The target is an LLM class flavin-dependent oxidoreductase from Corynebacterium.

Target sequence: MHTPLSLIDFCTRYPGESVGKAIERSVTFAQEAEALGFSRIWYSEHHNMTRIISSAPAVLIAHVGAKTEKIRLGAGGVMLPNHAPYVIAEQFGMLAEMYPDRIDLGAVS

Starting binder sequence: MRELVVLIIIDDKIIALPPGPMTLEEAVDLAEEALKAAGLDDPEKYQIIIGDAKYGSEFRSAFQ

The two are predicted to dock like this:
Amino acid sequence: MHTPLSLIDFCTRYPGESVGKAIERSVTFAQEAEALGFSRIWYSEHHNMTRIISSAPAVLIAHVGAKTEKIRLGAGGVMLPNHAPYVIAEQFGMLAEMYPDRIDLGAVS
Amino acid sequence: MRELVVLIIIDDKIIALPPGPMTLEEAVDLAEEALKAAGLDDPEKYQIIIGDAKYGSEFRSAFQ
């Protein structure tokens, strides 16, 4: 069965967990999803203060992209209005150059 | 163990399968079983979204 699958990853940092460990878990999650044939991952923000991706979505996406081969990576952010729009455009423009045909940007105002 | 939820999106309606602790592979199996049971064999007629059940209400916001 050729089921188109999307994953949403909130990159939750658990109590007592380092930022590096949370990032590592997101990389592993992306690699698992790719091996299972997922089409894409949305990295989504929430206003929970323990979430690390809410401050630097492009950095996380760049790192995960370097650790995966084909899966599409995107920001499906509730909190994108908290970033300067031209900064987001420049960052995701760079990501699209680094990972051709792999980058998605979704925004919620 | 992750607590995951499987969402099936048909047109603009969202159907959430029962969430719970499962591996990602188990969530995929659950999604495929549900599609088979519903007779949904055309991937152009649905989307499958899997994610952390703890934040389940936020899934709808991300895709509306």

All structures and outcomes here are computed, and none has been tested in the laboratory.

What happens when R2Y and L24F put aromatic rings into a loop and the first helix of the binder? The variant scores far below the starting design, which remains the incumbent. Binder Arg2 ordinarily lies against target Phe29 and forms a salt bridge with target Glu32, while binder Leu24 nestles among target Phe29, Glu32, Ala33, Leu36 and Phe38. The variant cannot be placed reliably on the target. Tyrosine gives up the charge and phenylalanine may crowd the patch, so either edit could be responsible.

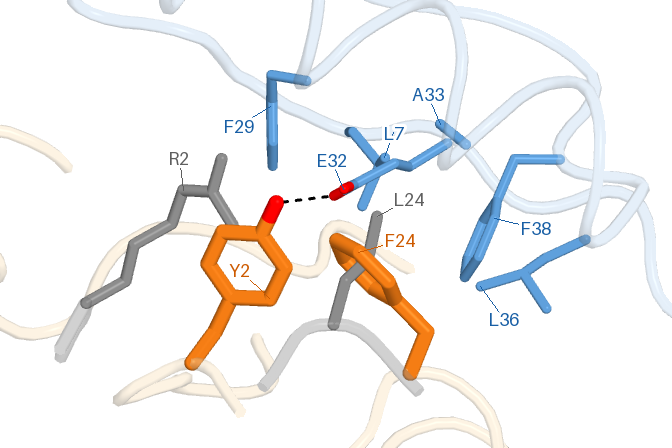
L24F and R2Y near target Phe29, Glu32, Leu36 and Phe38, with old side chains gray, new ones orange and target residues blue. These views use one predicted model apiece and draw its polar contacts as dashes; the discussion ignores those that don't recur across predictions.

How does the binder fare with G51I in its third strand and S61A in its second helix? It is inferior by the score, and both edits are dropped. Binder Gly51 only grazes target Ile8, as binder Ser61 does target Val108. The variant's position is uncertain, and such faint contacts explain little, though isoleucine may need more room than a glycine site offers.

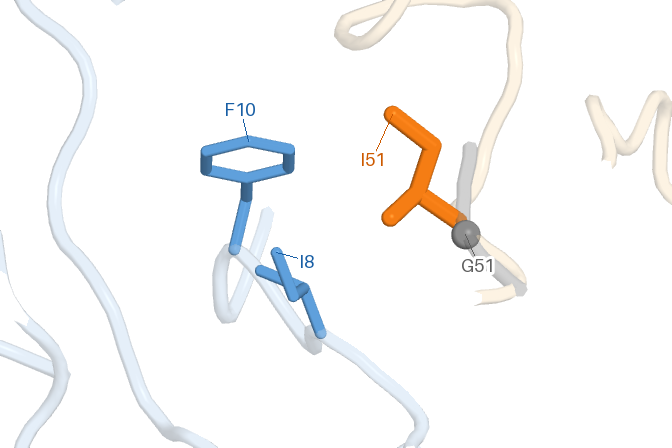
G51I beside target Ile8 and Phe10.

What does G56A do in the binder's second helix? It is predicted to boost binding greatly, and the variant becomes the incumbent. Neither glycine nor alanine keeps a consistent contact with the target, and binder Glu32 even loses its touch on target Met1, so the contacts do not explain the gain. Alanine favors helices much more than glycine does and may steady this part of the binder.

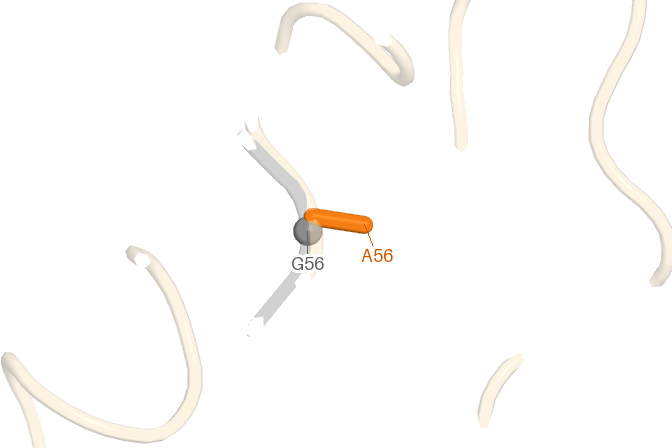
G56A, with no target residue near enough to be drawn.

What comes of E58A, further along the same helix? The variant scores far below the incumbent and is set aside. Binder Glu58 rests against target Phe10 and His46, and alanine still reaches both. Losing a long, charged side chain might matter here, but the unchanged partners offer no clear reason for so large a drop.

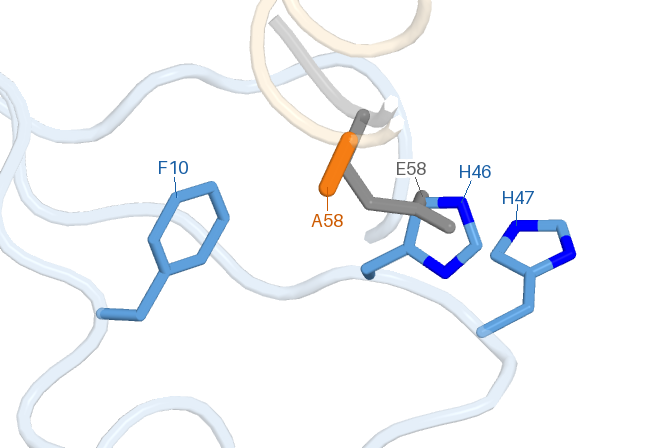
E58A beside target Phe10, His46 and His47.

How do I49V in the third strand and F59I in the second helix work together? The variant is superior by the score and takes over as the incumbent. Binder Val49 meets target Ile8 just as isoleucine did, and binder Ile59 inherits phenylalanine's contacts with target Ile8 and Phe10. Smaller hydrophobic side chains may fit together more comfortably around Ile8, although neither edit can be credited separately.

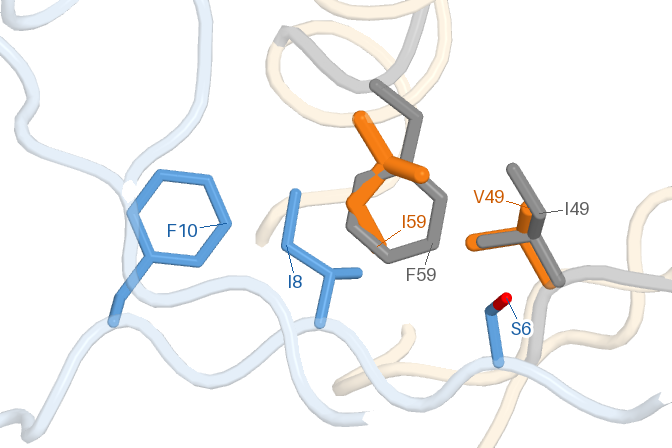
F59I and I49V with target Ser6, Ile8 and Phe10.

What is the effect of L24A in the binder's first helix? It is predicted to diminish binding sharply, so leucine stays. Binder Leu24 spans the largely hydrophobic patch around target Phe29, Ala33, Leu36 and Phe38, and with alanine the binder finds no dependable placement. As this is the only edit, it suggests that a methyl group leaves too much of the patch unfilled.

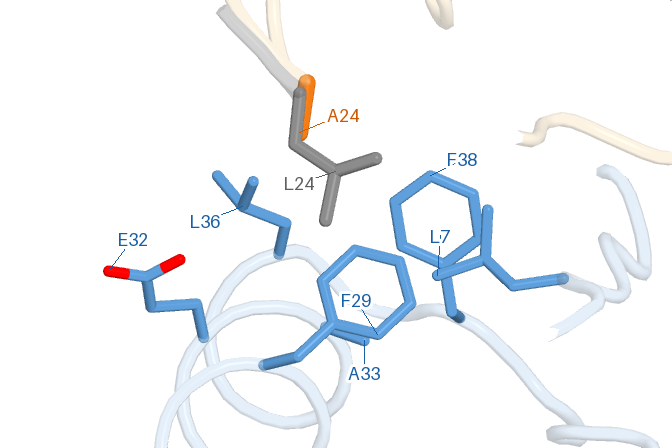
L24A facing target Phe29, Ala33, Leu36 and Phe38.

How does the design respond to the large aromatics of E25W, L35Y and F63W? It is far inferior by the score, and none is kept. In the incumbent, binder Glu25 leans on target Leu36, binder Leu35 brushes target Thr3, and binder Phe63 lightly meets target Ile8 and Trp42. No trustworthy arrangement emerges for the variant. The added bulk may obstruct the interface or disturb the binder's fold, but the blame cannot be divided.

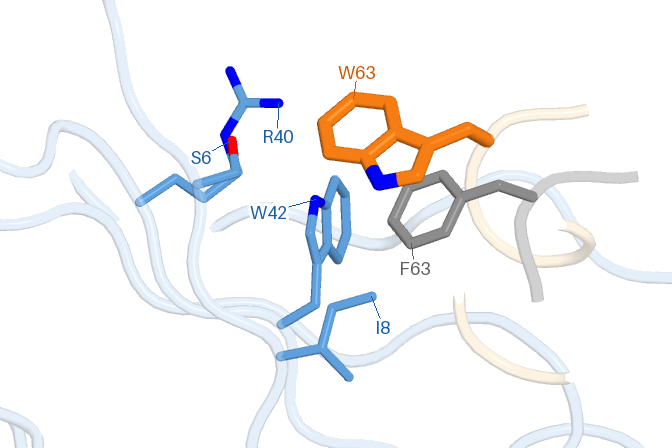
F63W near target Ile8, Arg40 and Trp42.

What follows from combining L24R, V49I and I59V? The variant scores far below the incumbent and is discarded. Binder Val49 and Ile59 normally cover target Ile8, and their replacements are still hydrophobic, whereas arginine brings a charge to the greasy patch that binder Leu24 occupies. The variant's docking is unresolved. Arginine is the likeliest cause on chemical grounds, though it is not tested alone.

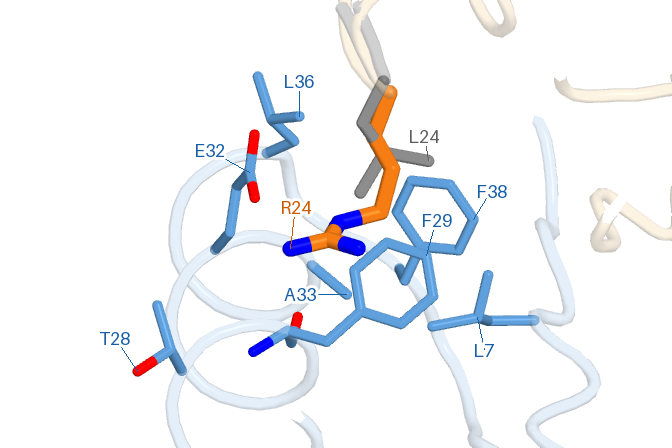
L24R, laid onto the earlier design's pose, among target Phe29, Glu32, Leu36 and Phe38.

Where do R2Q and I50V leave the binder? Together they are predicted to diminish binding greatly, and the incumbent stands. Binder Gln2 lacks arginine's salt bridge to target Glu32 and only skims target Phe29. In the third strand, binder Val50 retains the backbone hydrogen bonds to target Ser6 and Ile8 and the contacts with target Leu7 and Phe38, but binder Leu24 loses touch with Phe38. The missing charge pair, looser hydrophobic packing or both could account for the fall.

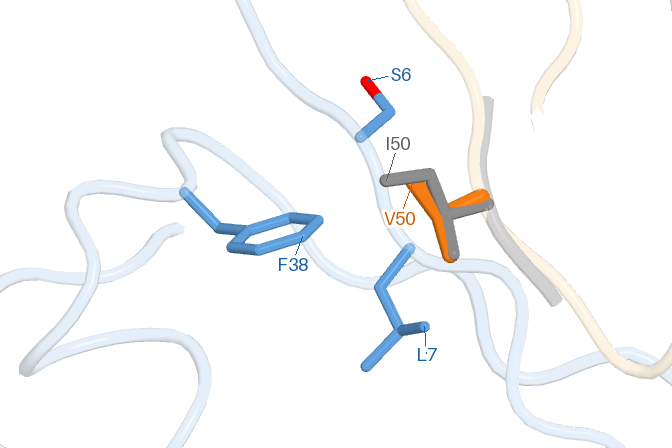
I50V beside target Ser6, Leu7 and Phe38.

What does L24K do by itself? The variant is far inferior by the score and goes no further. Leucine's contacts with the target helix and neighboring Phe38 give way to an uncertain placement. Lysine might seem a partner for target Glu32, but the rest of this patch is nonpolar, and burying a charge there probably costs more than any pairing returns.

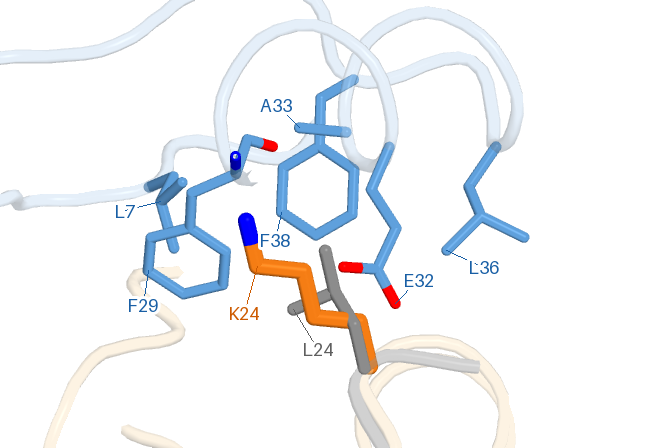
L24K, laid onto the earlier design's pose, near target Phe29, Glu32, Leu36 and Phe38.

How does L24N perform alongside A62Y in the second helix? The pair scores far below the incumbent, and neither edit is retained. Binder Ala62 has no lasting target contact to lose, whereas binder Leu24 has its whole patch, and the variant has no convincing position on the target. Asparagine is close to leucine in shape but polar, which suggests that shape alone is insufficient, although the tyrosine may also contribute.

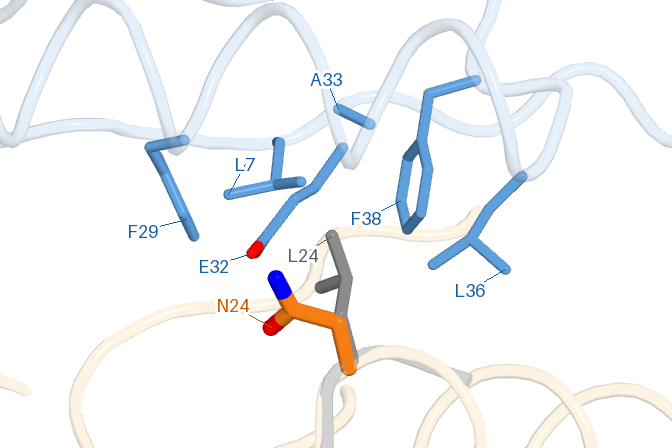
L24N among target Phe29, Ala33, Leu36 and Phe38.

What results from L4F in the first strand, I50S in the third and Y55Q in the loop after it? They are predicted to diminish binding severely and are all rejected. Beforehand, binder Leu4 glances off target Phe29, binder Ile50 sits against target Leu7 and Phe38, and binder Tyr55 covers target Phe10 and Thr12. Afterward, the complex cannot be modelled with confidence. Serine could still make Ile50's backbone hydrogen bonds, but it and glutamine both remove hydrophobic surface, a plausible cause that is not separated from L4F.

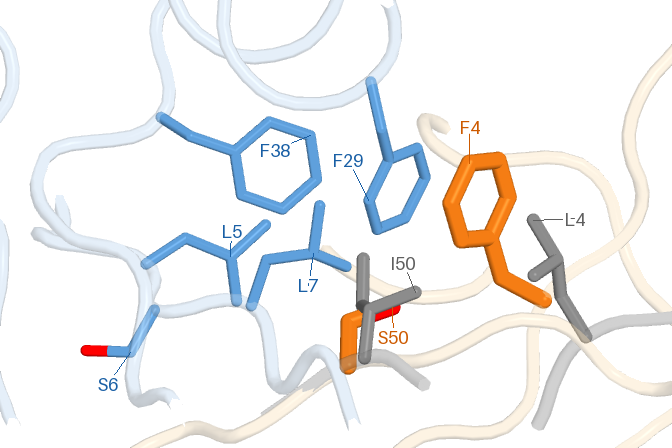
I50S and L4F near target Leu5, Leu7, Phe29 and Phe38.

What about A16E in the second strand, together with I48V in the third and E58A in the second helix? This variant scores above the incumbent and replaces it. Binder residue 16 makes no regular target contact in either form. Binder Val48 preserves the contact with target Leu5 and the backbone hydrogen bond to target Ser6. Binder Ala58 still meets target Phe10 and His46 but gives up the hydrogen bond that glutamate makes to His46 in the outgoing design, while binder Glu32 gains one to target Thr3. Since E58A alone scores far lower in an earlier background, its effect seems to depend on the surrounding sequence, and no single edit earns the credit.

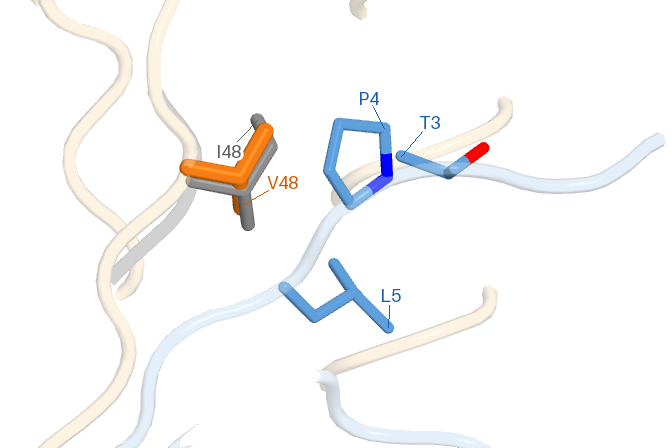
I48V beside target Thr3, Pro4 and Leu5.

How does the binder take L24D, V49L and I50V? It is far inferior by the score, leaving the incumbent in place. Binder Val49 and Ile50 normally lie along the target strand at Ser6 to Ile8, with binder Leu24 joining Ile50 at target Phe38, but the variant settles into no reliable pose. Aspartate would put a negative charge in a hydrophobic patch beside target Glu32, a likely penalty to which the strand edits may add.

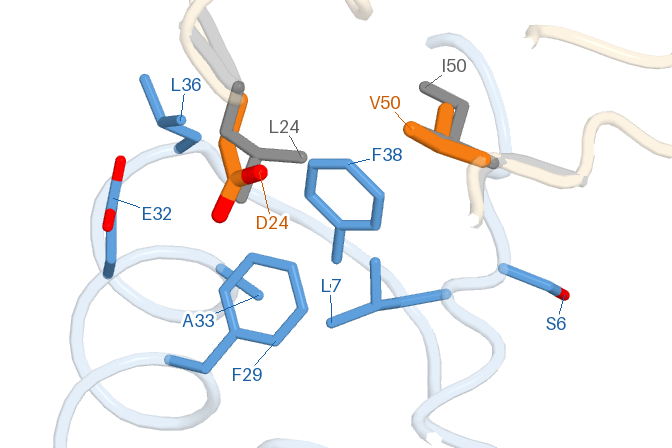
L24D and I50V, laid onto the earlier design's pose, with target Leu7, Phe29, Glu32 and Phe38.

What happens with R2D, I50V and Y55S? The variant scores far below the incumbent and is not adopted. Binder Asp2 hardly reaches target Phe29 and may repel target Glu32, arginine's former partner. Binder Ser55 keeps target Phe10 but loses tyrosine's reach to target His46 and Met49. Binder Val50 holds isoleucine's contacts, yet binder Leu24 again parts from target Phe38, and binder Glu32 no longer bonds to target Thr3. The damage appears to be spread across the interface.

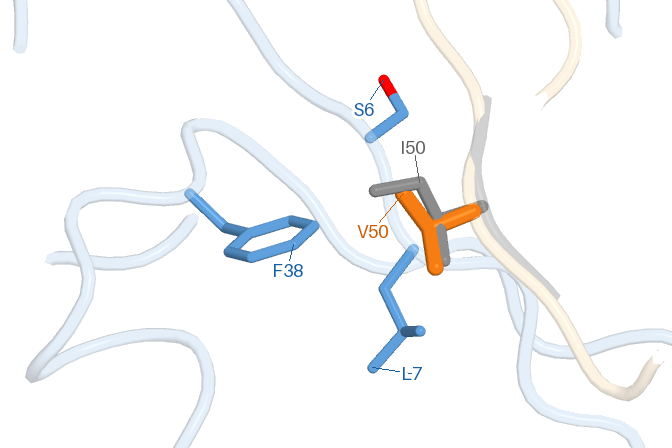
I50V with target Ser6, Leu7 and Phe38.

How do L24M and E32L fare in the first helix? They are predicted to diminish binding, and both are left behind. Binder Met24 reaches all of leucine's partners, consistent with this patch accepting a flexible hydrophobic chain of similar size. Binder Leu32 touches target Thr3 but cannot make glutamate's hydrogen bond. Elsewhere, binder Tyr55 gains a hydrogen bond to target Thr12, and binder Tyr46 leaves target Pro4. Either edit could underlie the decline.

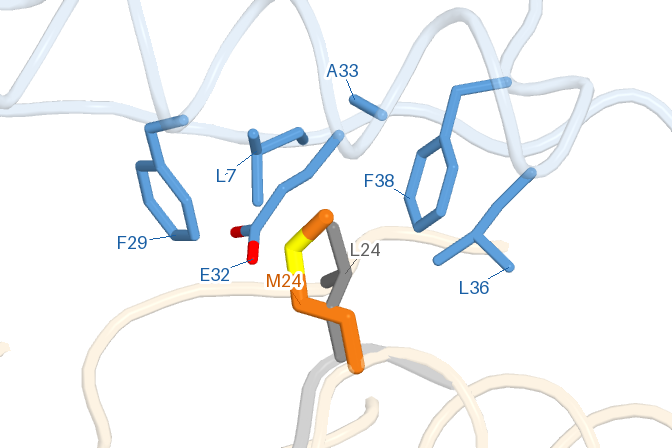
L24M among target Phe29, Ala33, Leu36 and Phe38.

What do the loop edits Y46R and Y55L bring? The variant is far inferior by the score, so both tyrosines stay. Binder Arg46 trades tyrosine's contact with target Pro4 for a hydrogen bond to target Thr3, while binder Leu55 still meets target Phe10, His46 and Met49. Binder Leu35 now touches Thr3 and binder Val48 adds a backbone hydrogen bond to Pro4, but binder Glu32 loses its bond to Thr3 and binder Pro43 slips off Pro4. The new contacts apparently fail to offset this rearrangement or the loss of the aromatic rings.

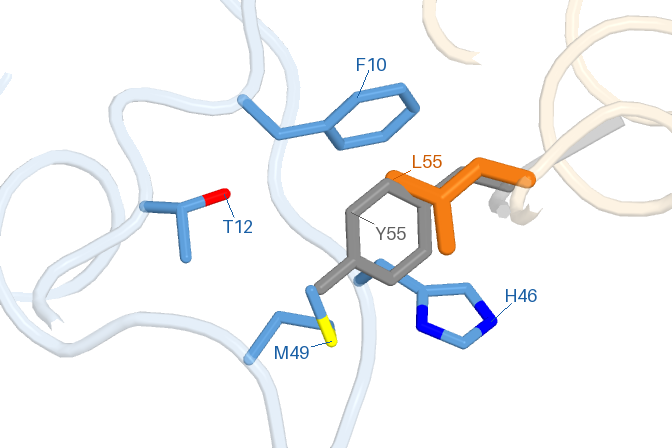
Y55L beside target Phe10, Thr12, His46 and Met49.

The best design overall carries A16E, I48V, I49V, G56A, E58A and F59I. It scores far above the starting binder, and its interface is predicted with confidence.

Final binder sequence: MRELVVLIIIDDKIIELPPGPMTLEEAVDLAEEALKAAGLDDPEKYQVVIGDAKYASAIRSAFQ

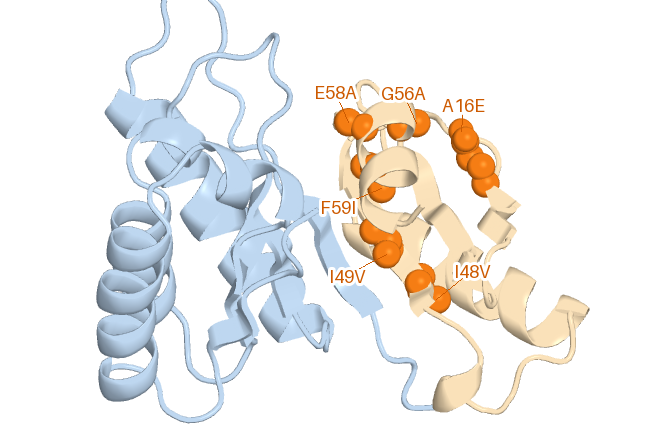
The whole final complex, with the target pale blue, the binder pale orange and side chains that differ from the start as orange spheres.

The predictions favor a binder that pairs a strand with the target's Leu5 to Ile8 segment and covers the hydrophobic surface on either side. Binder Val48 and Ile50 supply the backbone hydrogen bonds. On one side, binder Leu24, Val28 and Ile50 gather around target Phe38. Position 24 calls for a medium-sized hydrophobic residue, with leucine favored and methionine preserving the contacts. Nearby, binder Arg2 offers a positive charge to target Glu32.

On the other side, compact hydrophobic Val49 and Ile59 on the binder suit target Ile8, and binder Tyr55 spans target Phe10, His46 and Met49. Near the start of the target chain, binder Pro43 and Tyr46 rest on Pro4, and binder Glu32 hydrogen-bonds to Thr3. Away from direct contact, alanine is strongly favored over glycine at binder position 56, whereas the value of alanine at 58 appears to depend on context.

The clearest things to avoid, by these predictions, are a very small or charged side chain at binder position 24. Variants that remove Arg2, shrink Ile50, replace Tyr55 or add bulky aromatics at the margins also score far lower, though those edits always come with others, so their individual costs remain uncertain.